# Mutating a minibinder against 291_t:CDS:1

The target is 291_t:CDS:1, a protein from Gigasporaceae.

Target sequence: MSSKNNDGFAIIQENPCPSQNSLQKEIDALFAVVYDLLKTLPIDLKLSVEEILAPREQNTEKQPRPQNRFILYRKAYIAHAKEEDPDRTRSMSIDEISKEAAQNWETLPRQAKQFFTILAEIADKRHKQLYPDYIYRPQKKETNEEFGEYIDYSECS

Starting binder: SNRHRRIARLRRQKKDTIAEIGRKQEELREAERRGSPAAARIQREVDELFDRAFSLIRQIIRLL

This is the structural model for those sequences.
């Protein structure tokens, strides 16, 4: 009676699974905390929380990977860079700005890293609501070598 | 219930902690504006309050 009948996006279900309701309660609690802490955060965000959390548009997969805390941070980093120096940012490739974001991540105050970790928890729970049958399919790629300690953050939360 | 009472206590502690972060950050901004050597101490106090707020949040989520 549970997970297979509870794909709330493809099948209309009159009695939602308790796991969907539990996920929503956790999401709501995490959002309340995020907004409480937002104006005390020791970094200047140029995107709203919902803009950071917005799903990536993917033209090749029906079940995109959940966004980890670095991907969420990179969105905020790019928005900040565009406001501080739009000409420089426009001239940078995605690879270049991702390397810059990764370097800046390492120097972030602990509280900022924790904030993006909470956002990644929201993103992960929303992803579970949208894709309850999702199975992570790891694939080794070299694009994250600029961290110096490459980690597949799809398992972080 | 016992679980509901624990959640209510944690929410009060979280609310108080977040309010103190706000007050401490105002104090930090003033200390930084003045170039006061107290700014480093106030920054550490803000860091500790953030750590406490995140710990409280995770405890609340576990009980939901």
């Amino acid at each position: 009676m549970s997970s297979k009948n509870n794909d709330g996006f493809a099948i209309i279900q009159e009695n939602p699974c308790p796991s969907q309701n539990s996920l929503q309660k956790e999401i709501d609690a995490l959002f309340a905390v995020v907004y409480d802490l937002l104006k005390t955060l020791p970094i200047d965000l140029k995107l709203s929380v919902e803009e950071i959390l917005a799903p990536r548009e993917q033209n090749t997969e029906k079940q995109p990977r959940p966004q980890n805390r670095f991907i969420l941070y990179r969105k905020a980093y790019i928005a900040h860079a565009k406001e501080e120096d739009p000409d420089r940012t426009r001239s940078m490739s995605i690879d270049e700005i991702s390397k810059e974001a990764a370097q800046n991540w390492e120097t972030l105050p602990r509280q900022a890293k924790q904030f993006f970790t909470i956002l990644a928890e929201i993103a992960d729970k929303r992803h579970k609501q949208l894709y309850p049958d999702y199975i992570y399919r790891p694939q080794k790629k070299e694009t994250n070598e600029e961290f110096g300690e490459y980690i597949d953050y799809s398992e972080c939360s | 219930s016992n679980r509901h009472r624990r959640i209510a206590r944690l929410r009060r502690q979280k609310k108080d902690t977040i309010a103190e972060i706000g007050r401490k950050q105002e104090e930090l901004r003033e200390a930084e504006r003045r170039g006061s050597p107290a700014a480093a101490r106030i920054q550490r106090e803000v860091d500790e309050l953030f750590d406490r707020a995140f710990s409280l949040i995770r405890q609340i989520i576990r009980l939901l």

All structures and binding effects described here are computed predictions, not laboratory measurements.

## 1. Ile57Lys + Ile61Val

Each mutant is compared with its parent, the best design so far, which here is the starting binder. On the binder's second helix, Ile57 rests against target Val33 and Ile61 against target Leu30.

Predicted binding is weaker, and the parent stays. The mutant has no reliable placement on the target. Lysine brings a charge to a nonpolar patch and valine shortens a packing side chain, so either could be responsible.

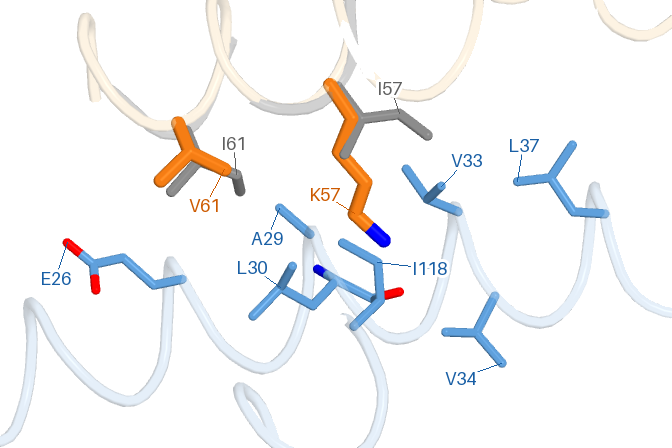
Ile57Lys + Ile61Val overlaid on the parent's pose near target Leu30, Val33 and Leu37, with old side chains in gray, new ones in orange and target residues in blue. Throughout, dashed lines are the polar contacts of just the one model drawn; some don't hold up in repeat predictions, and the text doesn't count them.

## 2. Asp51His

Binder Asp51, also on the second helix, forms a salt bridge with target Arg110.

This mutant ranks worse and is dropped. Its position on the target is uncertain. Histidine cannot supply the negative charge that pairs with arginine, a likely reason for the loss.

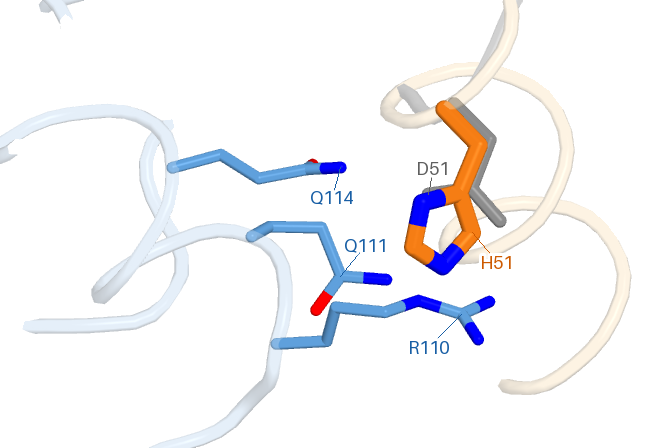
Asp51His overlaid on the parent's pose, with target Arg110, Gln111 and Gln114.

## 3. Glu26Ala + Arg58Ser

Binder Glu26, on the first helix, has no lasting contact with the target. Arg58, on the second, makes a salt bridge with target Glu121.

The pair weakens predicted binding, so neither mutation is kept. No trustworthy complex emerges. Serine is too short and uncharged to replace the bridge, which makes Arg58Ser the more obvious suspect, although Glu26Ala cannot be cleared.

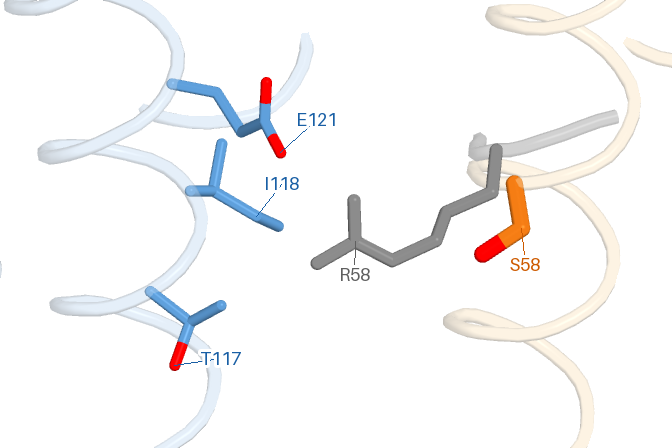
Arg58Ser with target Thr117, Ile118 and Glu121.

## 4. Gly22Ser + Ala53Leu

Gly22, in the binder's first helix, only grazes target Thr40. Ala53, in the second, makes no consistent contact.

Predicted binding is stronger, and this mutant becomes the parent. Ser22 still just brushes Thr40, while Leu53 lightly touches target Leu37. Binder Phe54 gains packing against target Gln111, but binder Ile21 leaves Thr40 and the bridge from Arg58 to target Glu121 disappears. Replacing flexible glycine may steady the helix, and leucine adds nonpolar surface, but their contributions cannot be separated.

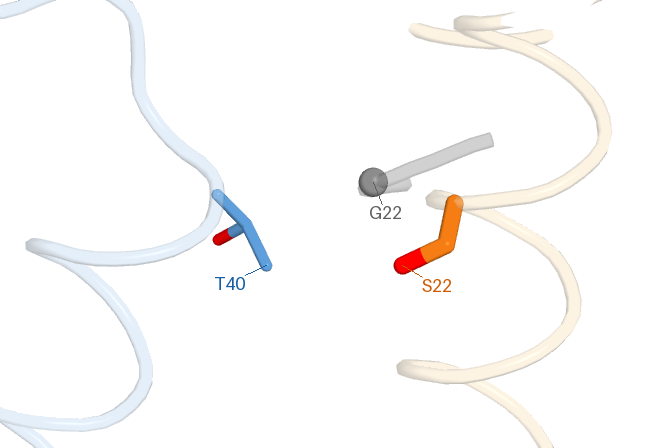
Gly22Ser beside target Thr40.

## 5. Pro37Ala

Binder Pro37 lies in the second helix, away from the target.

The mutant ranks better, and Ala37 is carried forward. It makes no contact either, but the salt bridge between binder Arg58 and target Glu121 returns. Alanine may subtly change how the helix sits, though the contacts at position 37 offer no explanation.

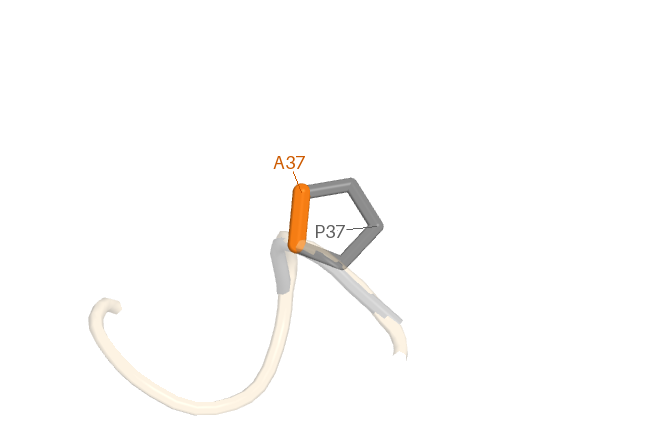
Pro37Ala, with the old binder overlaid on the new pose and no target residue close enough to draw.

## 6. Arg62Tyr

Near the end of the binder's second helix, Arg62 has no steady partner on the target.

With tyrosine here, predicted binding is weaker, and the parent is retained. Tyr62 finds no partner either, while binder Leu64 gains packing against target Glu26. These contacts do not account for the decline.

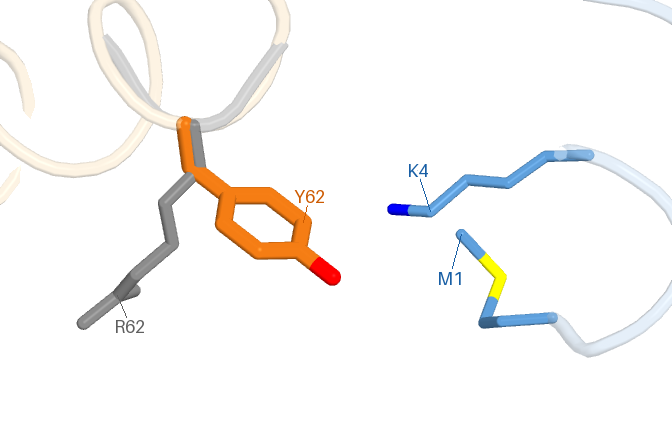
Arg62Tyr, with the old binder overlaid on the new pose, and target Met1 and Lys4.

## 7. Gln25Glu

From the binder's first helix, Gln25 hydrogen-bonds to the backbone of target Thr40.

This mutant ranks far worse and is discarded. It has no dependable binding pose. Glutamate is nearly the same shape as glutamine, but its charged side chain cannot donate a hydrogen bond. If the partner is the backbone carbonyl oxygen, the mutation would replace an attraction with a repulsion.

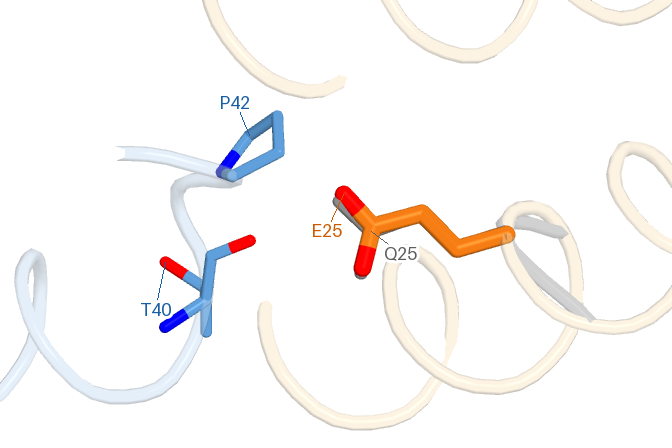
Gln25Glu overlaid on the parent's pose, with target Thr40 and Pro42.

## 8. Asp51Tyr

In the current parent, binder Asp51 still pairs with target Arg110.

Predicted binding is far weaker, so aspartate stays. The mutant cannot be placed with confidence. Aromatic rings can stack against arginine, but neither tyrosine nor histidine appears to make up for the missing negative charge here.

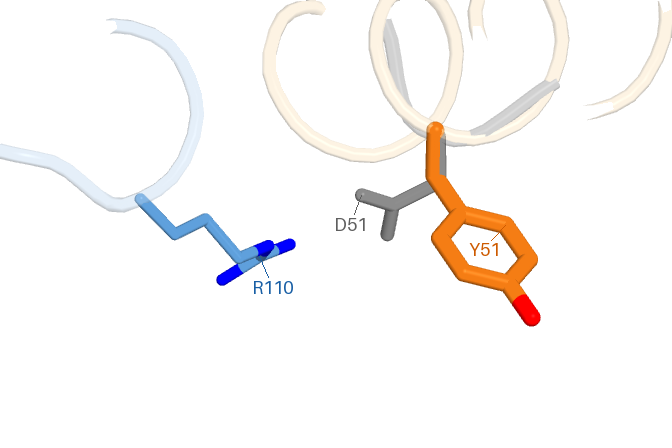
Asp51Tyr overlaid on the parent's pose beside target Arg110.

## 9. Phe50Gln

Phe50, on the binder's second helix, packs against target Thr40, Leu41 and Gln111.

The glutamine mutant ranks worse and is set aside. The binder shifts, and Gln50 lies against target Gln111 and Gln114, hydrogen-bonding to the latter. Binder Asp51 also bonds to Gln114. However, position 50 no longer covers Thr40 or Leu41, binder Asp47 loses its hydrogen bond to Gln111, and binder Phe54 pulls away from target Leu37 and Gln111. The new polar contacts apparently do not repay the lost nonpolar packing.

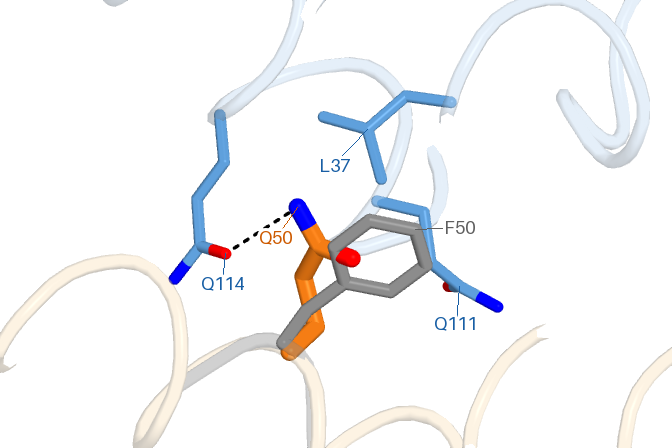
Phe50Gln, with the old binder overlaid on the new pose, and target Leu37, Gln111 and Gln114.

## 10. Arg58Tyr

Binder Arg58 reaches across to target Glu121 in a salt bridge.

Tyrosine gives weaker predicted binding, leaving the parent unchanged. Its ring merely skims target Gln114, Thr117, Ile118 and Glu121. Binder Ile21 and Leu53 gain packing on target Thr40 and Leu37, respectively, yet the design still loses ground. A long, positive side chain seems to suit this site better than a loosely seated ring.

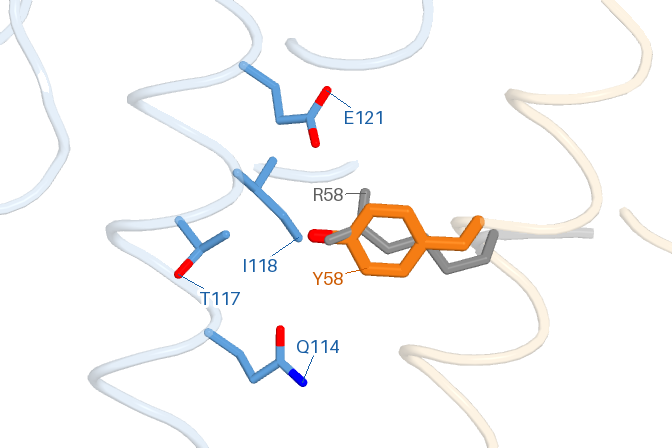
Arg58Tyr with target Gln114, Thr117, Ile118 and Glu121.

## 11. Arg11Val

Arg11 sits in the binder's first helix without a persistent target contact.

Predicted binding is stronger, making this the new parent. Val11 does not touch the target either, but the pose shifts. Binder Leu53 now packs on target Leu37, and binder Ile57 reaches both Leu37 and target Ile118. The added nonpolar packing may explain the gain, although how a remote valine brings it about is unclear.

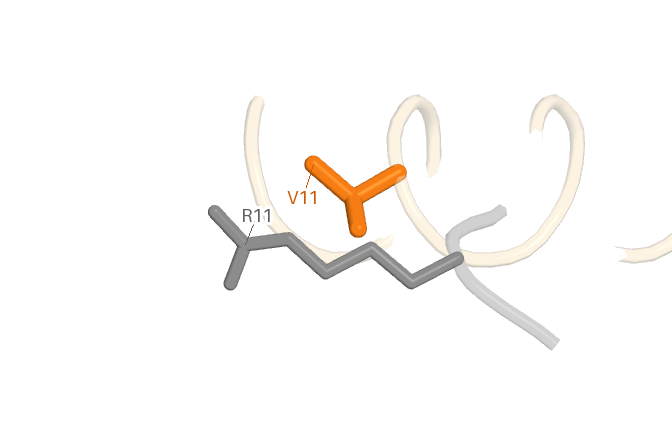
Arg11Val, with no target residue near enough to show.

## 12. Asp51His + Leu64His

Binder Asp51 holds its bridge to target Arg110, while Leu64, at the binder's tip, lies against target Ala29 and Leu30.

The double mutant ranks far worse and is not kept. The binder adopts a different pose in which neither histidine steadily touches the target. Asp51His alone was unfavorable in an earlier parent, and losing leucine's nonpolar contact may add to the cost, but Leu64His is not tested separately.

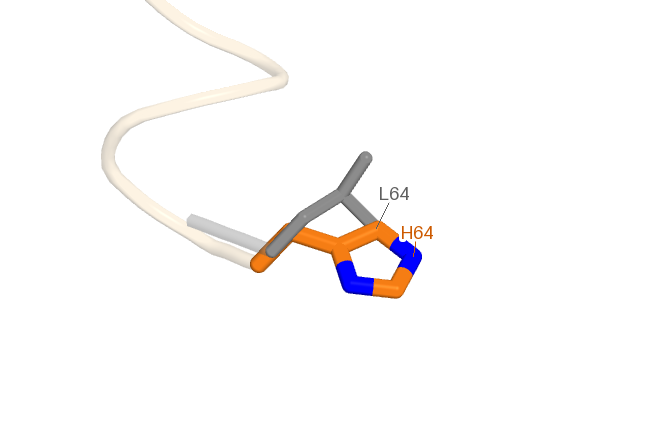
Leu64His, with the old binder overlaid on the new pose and no target residue within drawing range.

## 13. Ile18Leu + Phe54Tyr

Ile18, on the binder's first helix, packs against target Asp36 and Thr40. Phe54, on the second, nestles among target Leu37, Leu41, Gln111, Gln114 and Ile118.

Although both mutations are conservative, predicted binding is far weaker, and the parent stands. No convincing pose is found. Tyrosine's hydroxyl may be hard to fit into the enclosed site around Phe54, and leucine's different branching may disturb the first helix's contacts. Either or both could be at fault.

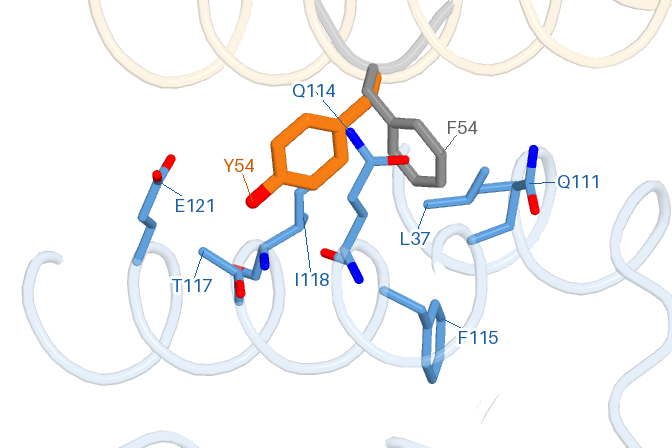
Phe54Tyr overlaid on the parent's pose, among target residues including Leu37, Gln111, Gln114, Phe115 and Ile118.

## 14. Phe50Tyr + Arg58Lys

Binder Phe50 covers target Thr40, Leu41 and Gln111. Binder Arg58 lies along target Ile118 and Glu121, forming a salt bridge with the glutamate.

This combination ranks far worse and is abandoned. In a shifted pose, Tyr50 packs on target Leu37, Leu41 and Gln111 and hydrogen-bonds to Thr40, but Lys58 holds no steady contact. Binder Ile21 replaces Ile18 against Thr40, while binder Ile57 and Ile61 lose target Leu37 and Ile122, respectively. Positive charge alone may be insufficient at position 58, where arginine offers more reach and a broader tip. The tyrosine could equally have driven the shift.

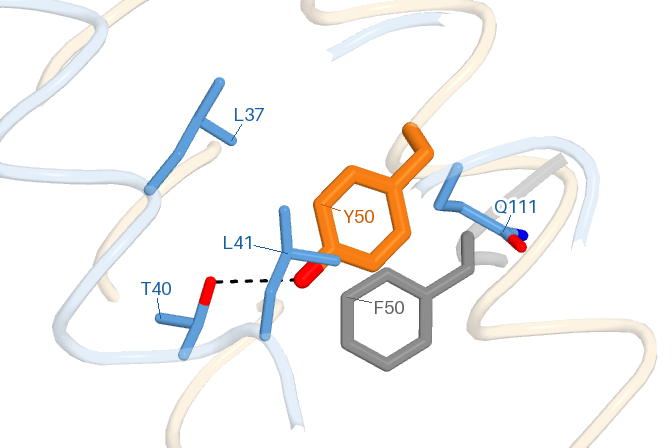
Phe50Tyr with target Leu37, Thr40, Leu41 and Gln111.

## 15. Asp51Pro

Binder Asp51, the partner of target Arg110, sits in the middle of the second helix.

Proline makes predicted binding far weaker, and aspartate again remains. The mutant's placement is unresolved. Like histidine and tyrosine, proline removes the negative charge. It also lacks the backbone hydrogen that a helix needs, so it may distort the stretch carrying Phe50 and Phe54.

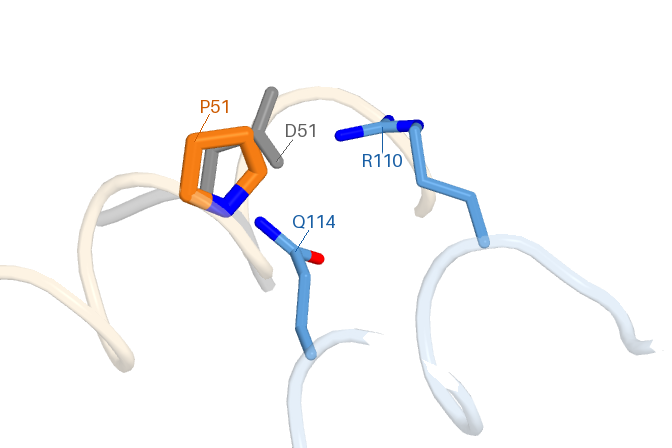
Asp51Pro overlaid on the parent's pose, with target Arg110 and Gln114.

## 16. Lys15Arg + Leu53Ala

Lys15, on the binder's first helix, has no regular target contact. Binder Leu53 packs on target Leu37, and alanine restores the starting residue there.

The mutant ranks far better and takes over as parent. Arg15 only brushes target Asp36, and Ala53 makes no steady contact. Binder Lys14 gains a hydrogen bond to the backbone of target Val33, Ile18 moves from target Thr40 to Leu37, and Ile21 regains Thr40. Meanwhile, binder Phe50 and Ile57 give up target Leu41 and Leu37, respectively.

The smaller alanine may let the first helix settle closer, and arginine may benefit from the nearby acidic Asp36. Neither mutation can be credited alone, but Leu53 is evidently dispensable in this combination.

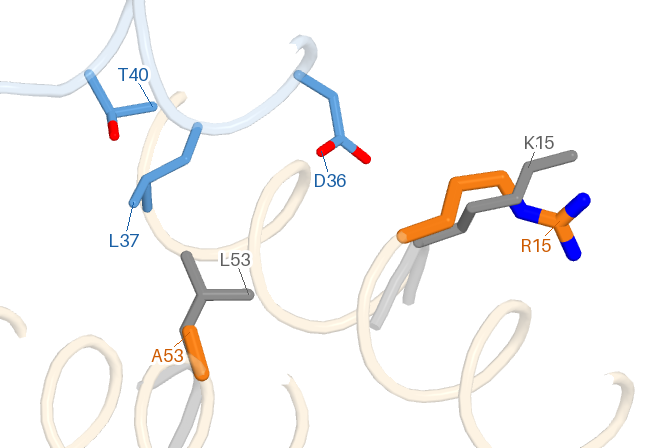
Lys15Arg + Leu53Ala with target Asp36, Leu37 and Thr40.

## 17. Phe50Arg

Binder Phe50 now rests against target Leu37, Thr40 and Gln111.

Predicted binding is far weaker, so phenylalanine is retained. Arg50 hydrogen-bonds to the backbone of Thr40 but loses the ring's packing. Binder Ile57 regains Leu37, while binder Ile60 loses target Val33. As with glutamine, a hydrogen bond seems a poor exchange for nonpolar coverage at this position.

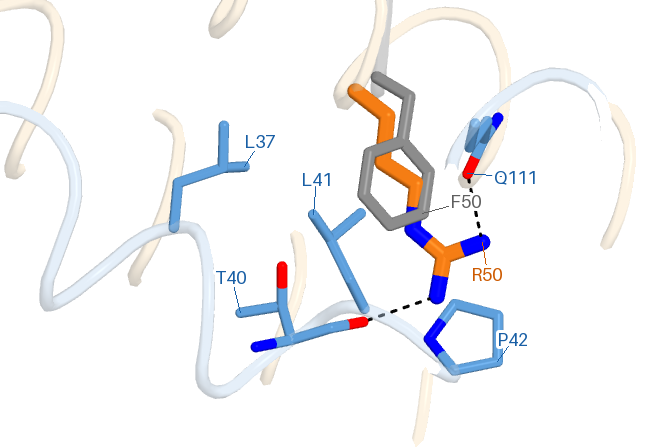
Phe50Arg with target Leu37, Thr40, Leu41, Pro42 and Gln111.

## The resulting design and what the target favors

The best design is mutant 16, which carries Arg11Val + Lys15Arg + Gly22Ser + Pro37Ala relative to the start. It ranks far better than the starting binder, and its interface is predicted with confidence.

Final binder: SNRHRRIARLVRQKRDTIAEISRKQEELREAERRGSAAAARIQREVDELFDRAFSLIRQIIRLL

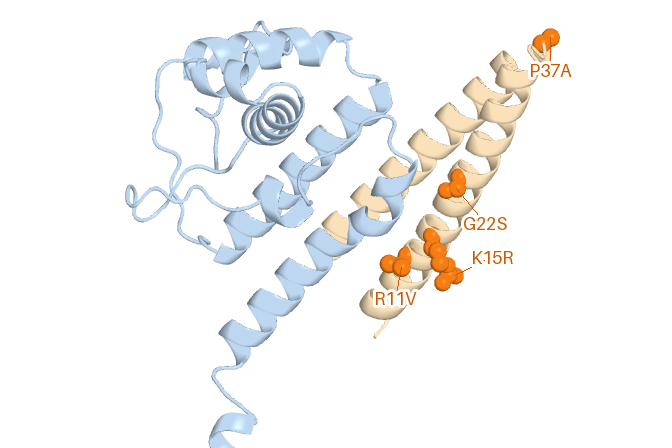
The whole final complex, with the target in pale blue, the binder in pale orange and side chains that differ from the start as orange spheres.

The predictions favor a nonpolar core on the binder's second helix. Phe50 covers target Leu37, Thr40 and Gln111, and Phe54 sits among target Leu37, Gln111, Gln114, Phe115 and Ile118. Binder Ile57, Ile60, Ile61 and Leu64 extend this surface over target Ala29, Leu30, Val33, Ile118 and Ile122. From the first helix, Ile18 and Ile21 add packing on target Leu37 and Thr40.

Around that core, the predictions favor specific polar partners: binder Asp51 for target Arg110, Arg58 for target Glu121, and a hydrogen-bond donor, Gln25, for the backbone of target Thr40. Binder Lys14 pairs with target Asp36 and Asp47 with target Gln111, though neither is tested by mutation. At the far end, the backbone of binder Ile61 and Arg62 hydrogen-bonds to target Lys125.

The predictions argue against glutamine or arginine at binder position 50, glutamate at 25, tyrosine at 58 or 62, and removing the negative charge at 51. Tyrosine at 50 or 54 and lysine at 57 or 58 also warrant caution, although each appears only in a double mutant. The modelled gains all come from mutations at or beyond the edge of the interface, which suggests keeping the central side chains and varying the positions around them.